How can a binder grip a mostly helical surface where greasy side chains lie among charged ones? Covering nonpolar groups is favorable, but a charge stripped of water usually needs a new partner. This is the problem posed by the phosphocarrier protein HPr from Clostridium.

Target sequence: MEKKLILKAENGIHARPAANIATLCNKFKSDIKLNGCNCKSIMNLMSSGIKKGQEITIVTSGEDEKEAMDALVELLNTLD

Starting nanobody (VHH): QVQLVESGGGVVQPGRSLRLSCAASGFKIRFFTMGWYRQAPGKQRELVASIVGFLGKINYADSVKGRFTISRDNSKNTMYLQMNSLKPEDTAVYYCAKDGYVDGKREYYWGQGTQVTVSS

This is the structural model for those sequences.
């Protein structure tokens, strides 16, 4: 599955948001990528360079890909 | 398919307690914003308490702070509202709700409601 959204988090994806995203993504069996970066890796997320106002492309692939997408979209829309 | 089923309502005297349950199916509550709302006759539906998303920040309406406790048991996929020190003003139909995003659009799912009546 693929979806696009605009990141609202003021400071982009730095240590705290990256940890929260990775913790969530590791609850799912699916492969999950944000702009091609592995969402299960804090370091890959931090190196993504994604900042406030940038478009994020989310790709989920696997048996729980829909649940993973819905949960991740929820988290990304609620980050500060 | 998203389903929310409230239970635990009843008629109680002022000062007593009730515990409401919201059994959810079709999604895992640990990932989504969930809340309790209430609607008294002739009034608008109002937020009572919520748990926001995966991170789980809890909010309460001022009128229930210190008396009501929202919680969730992720293993049972069930949300609770512990209502202590009940007052006649708490009389309402209580609704469980799921808040979330689908295709960038905010969606709300509601249960059927459970009646709480506080009277002498």
């Amino acid at each position: 599955m693929e979806k696009k959204l605009i990141l609202k988090a003021e400071n982009g994806i730095h240590a705290r948001p990256a940890a929260n995203i990775a913790t969530l993504c590791n609850k799912f069996k699916s492969d999950i990528k944000l702009n091609g970066c592995n969402c299960k890796s804090i370091m890959n997320l931090m190196s993504s360079g994604i900042k406030k106002g940038q478009e994020i492309t989310i790709v989920t692939s696997g048996e729980d890909e829909k649940e993973a997408m819905d949960a991740l979209v929820e988290l990304l829309n609620t980050l500060d | 398919q998203v389903q929310l089923v409230e239970s635990g309502g009843g008629v109680v005297q002022p000062g007593r307690s009730l515990r409401l349950s919201c059994a959810a199916s079709g999604f895992k509550i640990r990932f989504f914003t969930m809340g309790w709302y209430r609607q008294a006759p002739g009034k608008q539906r109002e937020l009572v308490a919520s748990i926001v998303g995966f991170l789980g920040k809890i909010n309460y309406a001022d009128s229930v702070k210190g008396r009501f406790t929202i919680s969730r048991d992720n293993s049972k996929n069930t949300m609770y509202l512990q209502m202590n020190s009940l007052k006649p003003e708490d009389t309402a139909v209580y609704y469980c709700a799921k808040d979330g995003y689908v295709d960038g659009k905010r969606e709300y799912y509601w249960g059927q409601g459970t009646q709480v009546t506080v009277s002498s």

All structures and binding effects here are a prediction model's presumably sensible guesses, and none has been measured. Numbering is sequential along each chain, and residues belong to the nanobody unless marked as the target's.

In the starting CDR1 loop, F31 rests on target L24, F28 and A71, F32 lies against target D70 and E74, and T33 hydrogen-bonds to target E74. In CDR2, F54 covers target T23, L24 and K27, while L55 meets target N20 and L75. In CDR3, Y101 touches target N77. Each trial modifies the best design so far, called the reference, and is judged against it.

## Trial 1: V102I

Does a slightly larger side chain in CDR3, V102I, matter?

Prediction: V102I is expected to leave affinity about the same and is not kept. Neither side chain has a lasting contact with the target.

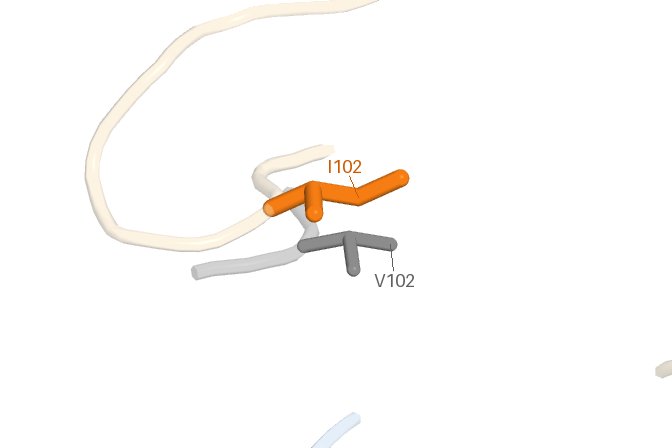
V102I, with no target residue near enough to draw; close-ups show old side chains in gray, new ones in orange and target residues in blue. In every panel, a dashed line is a polar contact in that particular model; the text follows the consensus of the predictions, so the two can differ.

## Trial 2: D99S

What happens when D99S removes a charge from CDR3?

Prediction: D99S is expected to enhance affinity greatly and enters the reference. Both residues only graze target E74, so the likely gain is relief from repulsion between two carboxylates.

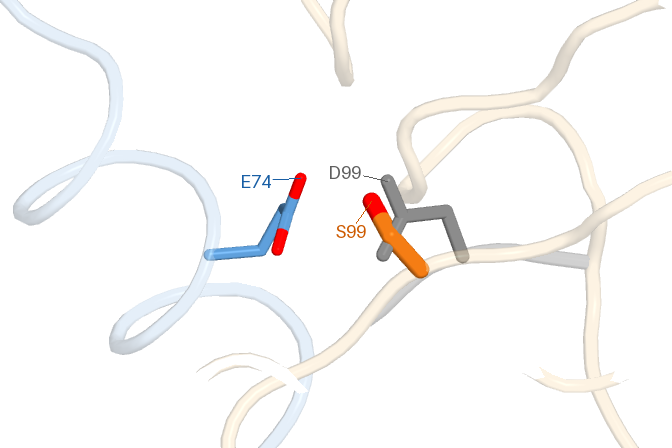
D99S beside target E74.

## Trial 3: S99D and G100T

What if S99D restores the aspartate while G100T enlarges its neighbor?

Prediction: The pair makes binding less likely, by the model, and is dropped. Both positions barely reach target E74, before and after. Renewed repulsion is plausible, though the threonine's effect cannot be separated out.

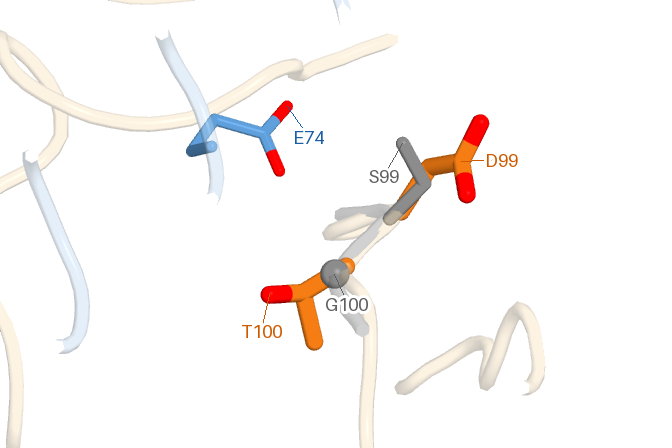
S99D and G100T with target E74.

## Trial 4: R30W and S99Q

How does R30W in CDR1 fare alongside S99Q?

Prediction: These substitutions are expected to reduce affinity, so the reference stands. R30 lies against target K27 despite their like charges, whereas tryptophan finds no steady partner. Glutamine, like serine, only skims target E74. Either change could be responsible.

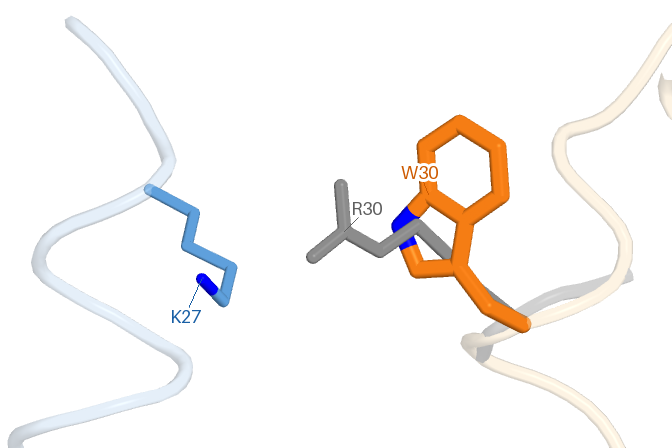
R30W with target K27.

## Trial 5: K57R

Does exchanging one positive residue for another in CDR2, K57R, make a difference?

Prediction: K57R leaves the design about as likely to bind, by the model, and is not adopted. Lysine has no stable contact, while arginine forms a salt bridge with target D80. The cost of displacing water may offset that attraction.

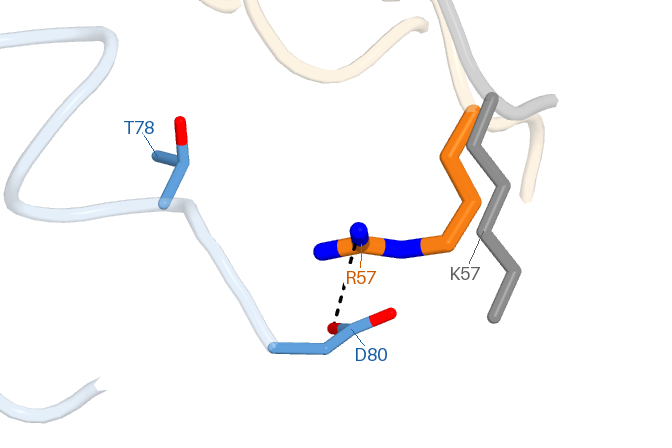
K57R with target T78 and D80.

## Trial 6: V102I

Does V102I behave differently with S99 in place?

Prediction: V102I again has little expected effect on affinity and is left out. Neither valine nor isoleucine engages the target.

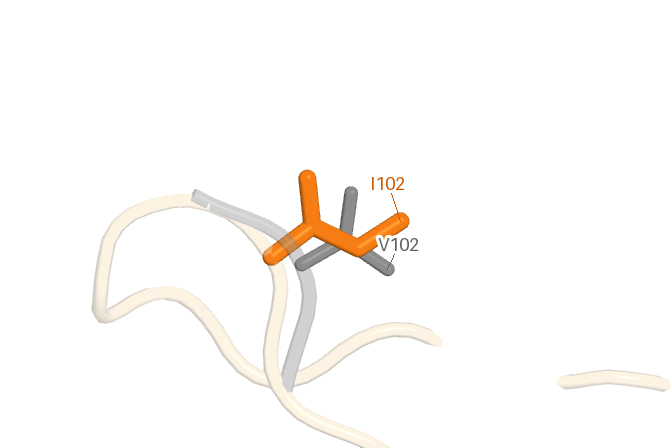
V102I, with no target residue close enough to show.

## Trial 7: K105E and R106E

What follows when K105E and R106E reverse two CDR3 charges?

Prediction: The reversals are expected to reduce affinity and are discarded. Neither position holds the target before or after, and S99 even gains a hydrogen bond to target E74. Longer-range repulsion from the site's acidic residues may explain the loss.

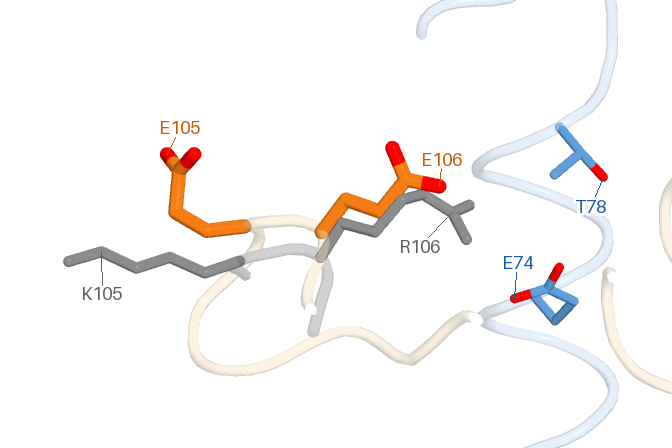
K105E and R106E with target E74 and T78.

## Trial 8: F54L and L55M

How does CDR2 respond to different nonpolar residues, F54L and L55M?

Prediction: This variant is less likely to bind, by the model, and is set aside. L54 keeps target L24 but loses target T23 and K27. M55 gives up target L75 and scarcely reaches target N20. Together they probably cover the helices less well.

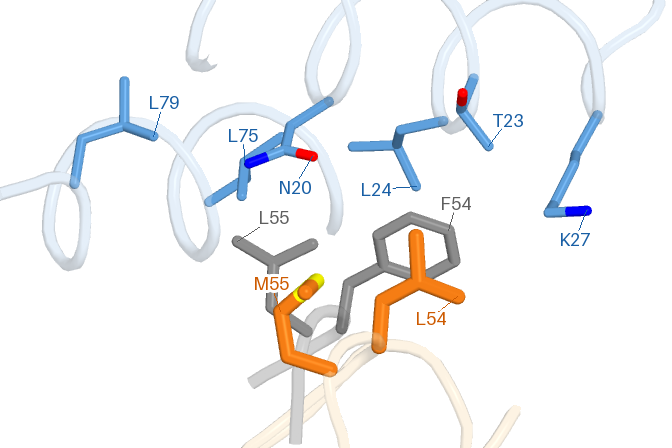
F54L and L55M with target N20, T23, L24, K27 and L75.

## Trial 9: K105Q

What does neutralizing one CDR3 lysine with K105Q do?

Prediction: K105Q leaves expected affinity essentially unchanged, and the reference stays. Neither residue contacts the target steadily, although S99 picks up a hydrogen bond to target E74.

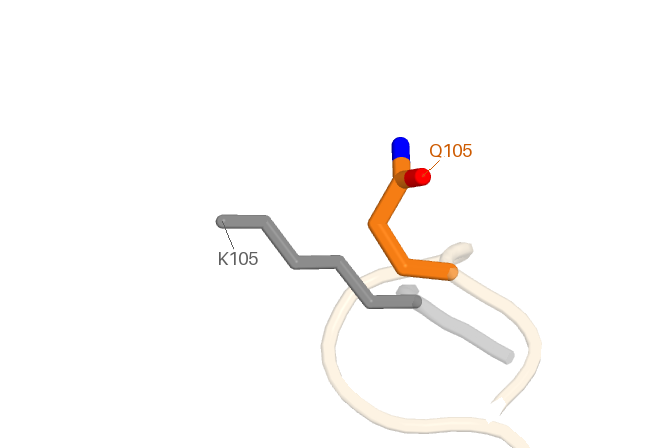
K105Q, with no target residue within drawing range.

## Trial 10: K57R, K105Q and Y108L

What if K57R and K105Q are combined with Y108L in CDR3?

Prediction: The combination is expected to enhance affinity and becomes the reference. R57 gains the salt bridge to target D80, while positions 105 and 108 remain without steady contacts. Target E74 gains a hydrogen bond from S99 and contact with Y101. K57R and K105Q each change little alone, so the benefit may come from Y108L or from their joint action.

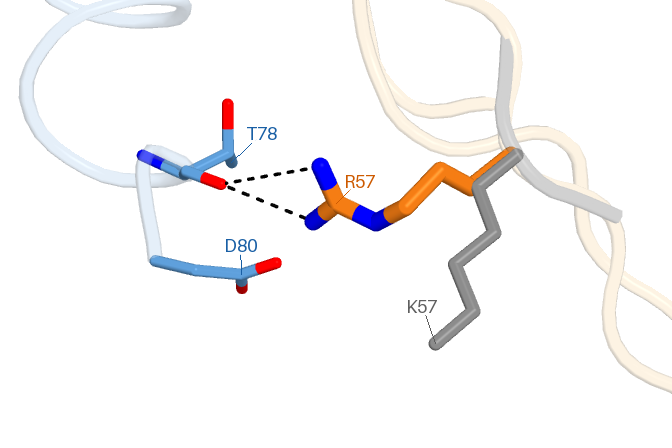
K57R near target T78 and D80.

## Trial 11: R30E and S99A

How does a charge reversal, R30E, fare with the loss of a hydroxyl, S99A?

Prediction: This design is more likely to bind, by the model, and both substitutions are carried forward. E30 turns a like-charge encounter with target K27 into a salt bridge. Target E74 loses its hydrogen bond to position 99 and its contact with Y101, but pairs with R106, while F32 gains target A71. Better charge matching is a plausible cause, though neither substitution is tested alone.

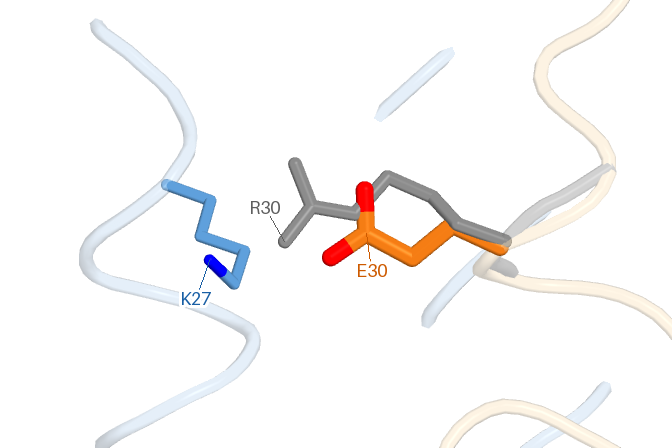
R30E beside target K27.

## Trial 12: G53S and F54P

What do G53S and F54P do in CDR2?

Prediction: They are expected to reduce affinity sharply and are rejected. Like glycine, S53 brushes target E74, adding only a faint touch on target T78. Proline meets target L75 but abandons target T23, L24 and K27. Losing the aromatic ring and restricting the backbone may both contribute.

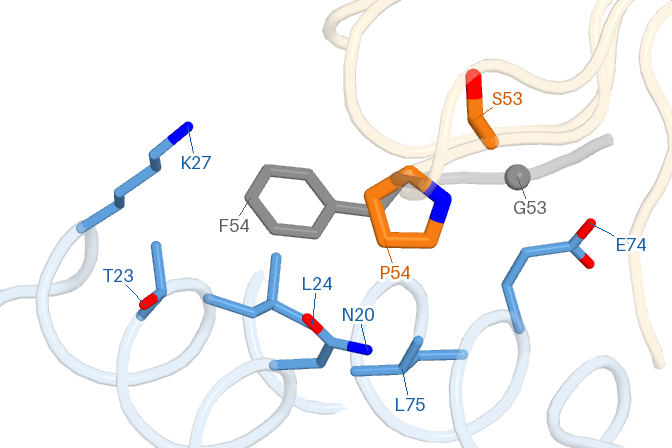
G53S and F54P with target T23, L24, K27, E74 and L75.

## Trial 13: E30S, R57P and A99S

What results from changing all three loops with E30S, R57P and A99S?

Prediction: Binding becomes less likely, by the model, and the reference holds. S30 loses the salt bridge to target K27. Proline loses the hydrogen bond that R57, in this reference, donates to the backbone of target T78. Target E74 regains S99 and Y101 as partners but loses R106. The losses apparently outweigh the gains.

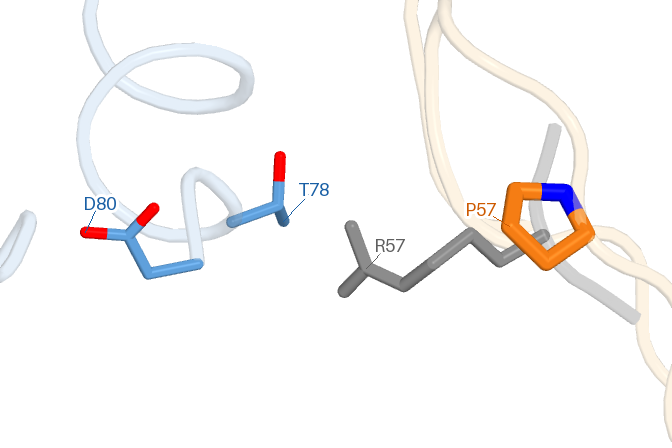
R57P with target T78 and D80.

## Trial 14: Y101K

What happens when Y101K trades a CDR3 ring for a positive charge?

Prediction: Y101K makes the design far less likely to bind, by the model, and is not retained. Tyrosine lies against target V73 and N77, whereas lysine settles on nothing. Added contact between E30 and target K27 does not compensate. The ring's broad surface seems important, even at an acidic site.

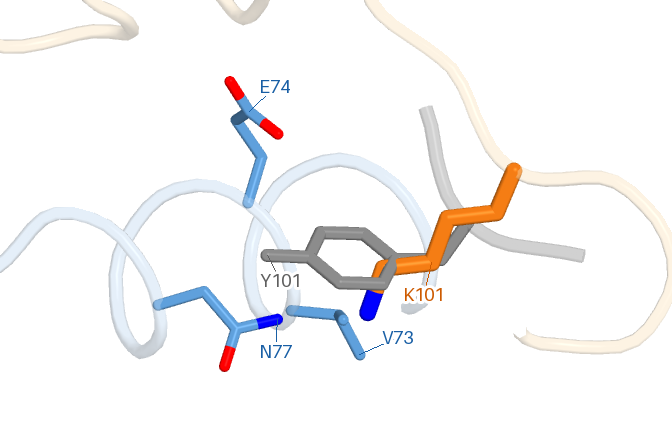
Y101K with target V73, E74 and N77.

## Trial 15: F54Y

Does adding a hydroxyl through F54Y matter?

Prediction: F54Y is expected to be roughly neutral for affinity, so phenylalanine stays. Tyrosine loses target T23 but still covers target L24 and K27, suggesting that the shared ring does most of the work.

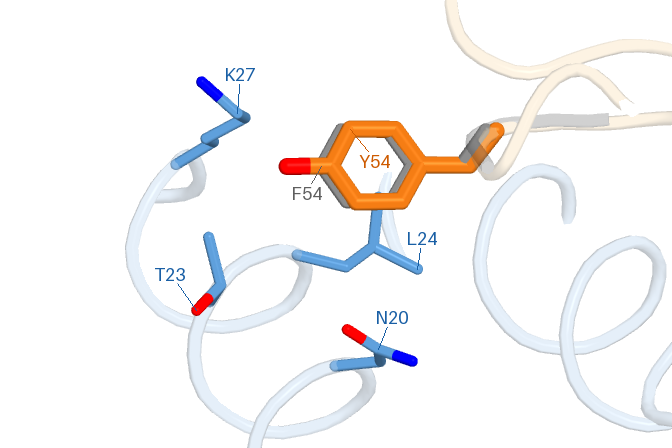
F54Y with target N20, T23, L24 and K27.

## Trial 16: F31N, F32K and R57Q

What if F31N and F32K make CDR1 more polar, together with R57Q?

Prediction: The set is expected to reduce affinity greatly and is discarded. In the reference, F31 nestles among target L24, K27, F28 and A71, F32 covers target D70, A71 and E74, and R57 bonds to target T78. The variant cannot be placed reliably, so its contacts are unknown. Loss of the rings is a plausible but unproven cause.

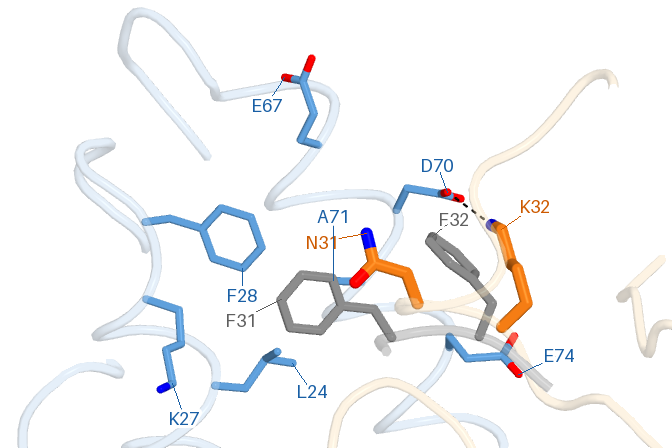
F31N and F32K with target L24, K27, F28, D70, A71 and E74.

## Trial 17: F54I, L55F and Y101Q

How does moving the CDR2 ring with F54I and L55F fare alongside Y101Q?

Prediction: The variant is much less likely to bind, by the model, and is dropped. I54 retains target L24 and K27, while F55 keeps leucine's partners and takes over target T23. Q101 holds target V73 but loses target N77. Since most contacts survive, they hardly explain so large a decline, though Y101K suggests that losing the tyrosine contributes.

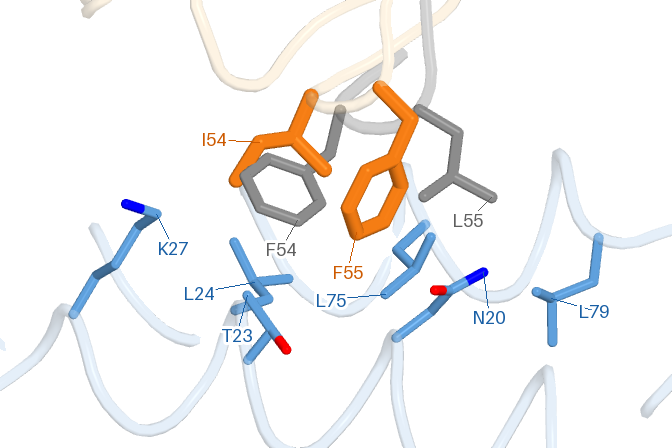
F54I and L55F with target N20, T23, L24, K27 and L75.

## Trial 18: R57N, A99S and R106E

What comes of replacing two arginines, R57N and R106E, along with A99S?

Prediction: These substitutions are expected to reduce affinity steeply and are not kept. N57 loses the bond to the backbone of target T78, and E106 loses the salt bridge to target E74, which it may also repel. F32 slips off target A71. Renewed contacts from S99 and Y101 to target E74 fail to make up the difference.

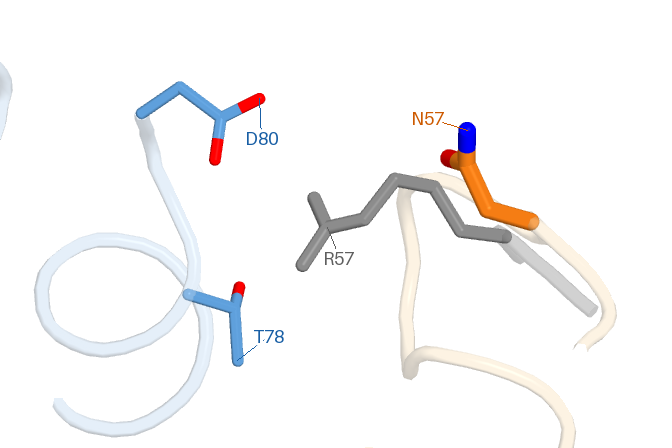
R57N with target T78 and D80.

## What the target asks of a binder

The best design comes from trial 11. It carries R30E, K57R, D99A, K105Q and Y108L and is, by the model, far more likely to bind than the start, with a confidently predicted interface.

Final sequence: QVQLVESGGGVVQPGRSLRLSCAASGFKIEFFTMGWYRQAPGKQRELVASIVGFLGRINYADSVKGRFTISRDNSKNTMYLQMNSLKPEDTAVYYCAKAGYVDGQRELYWGQGTQVTVSS

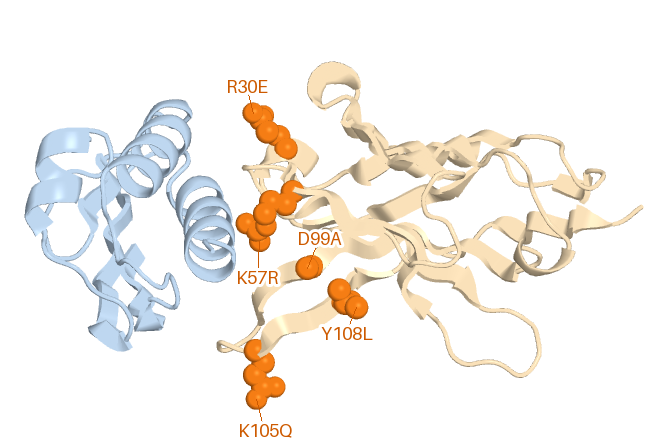
The final complex, with the target pale blue, the binder pale orange and side chains that differ from the start as orange spheres.

The predictions favor aromatic rings against the target's helices: F31 and F32, phenylalanine or tyrosine at 54, and Y101, whose importance is the most directly tested. L55 and V52 extend this nonpolar surface onto target L75 and T78, respectively.

Around it, they favor matched polar partners. E30 faces target K27, R57 reaches the backbone of target T78, and T33 and R106 engage target E74. Position 99, beside that same glutamate, does best small and uncharged.

The predictions argue against an acid at 99 and a lysine at 101. With less certainty, because the substitutions come in groups, they also disfavor acids at 105 and 106, polar replacements at 31 and 32, and nonaromatic residues at 54.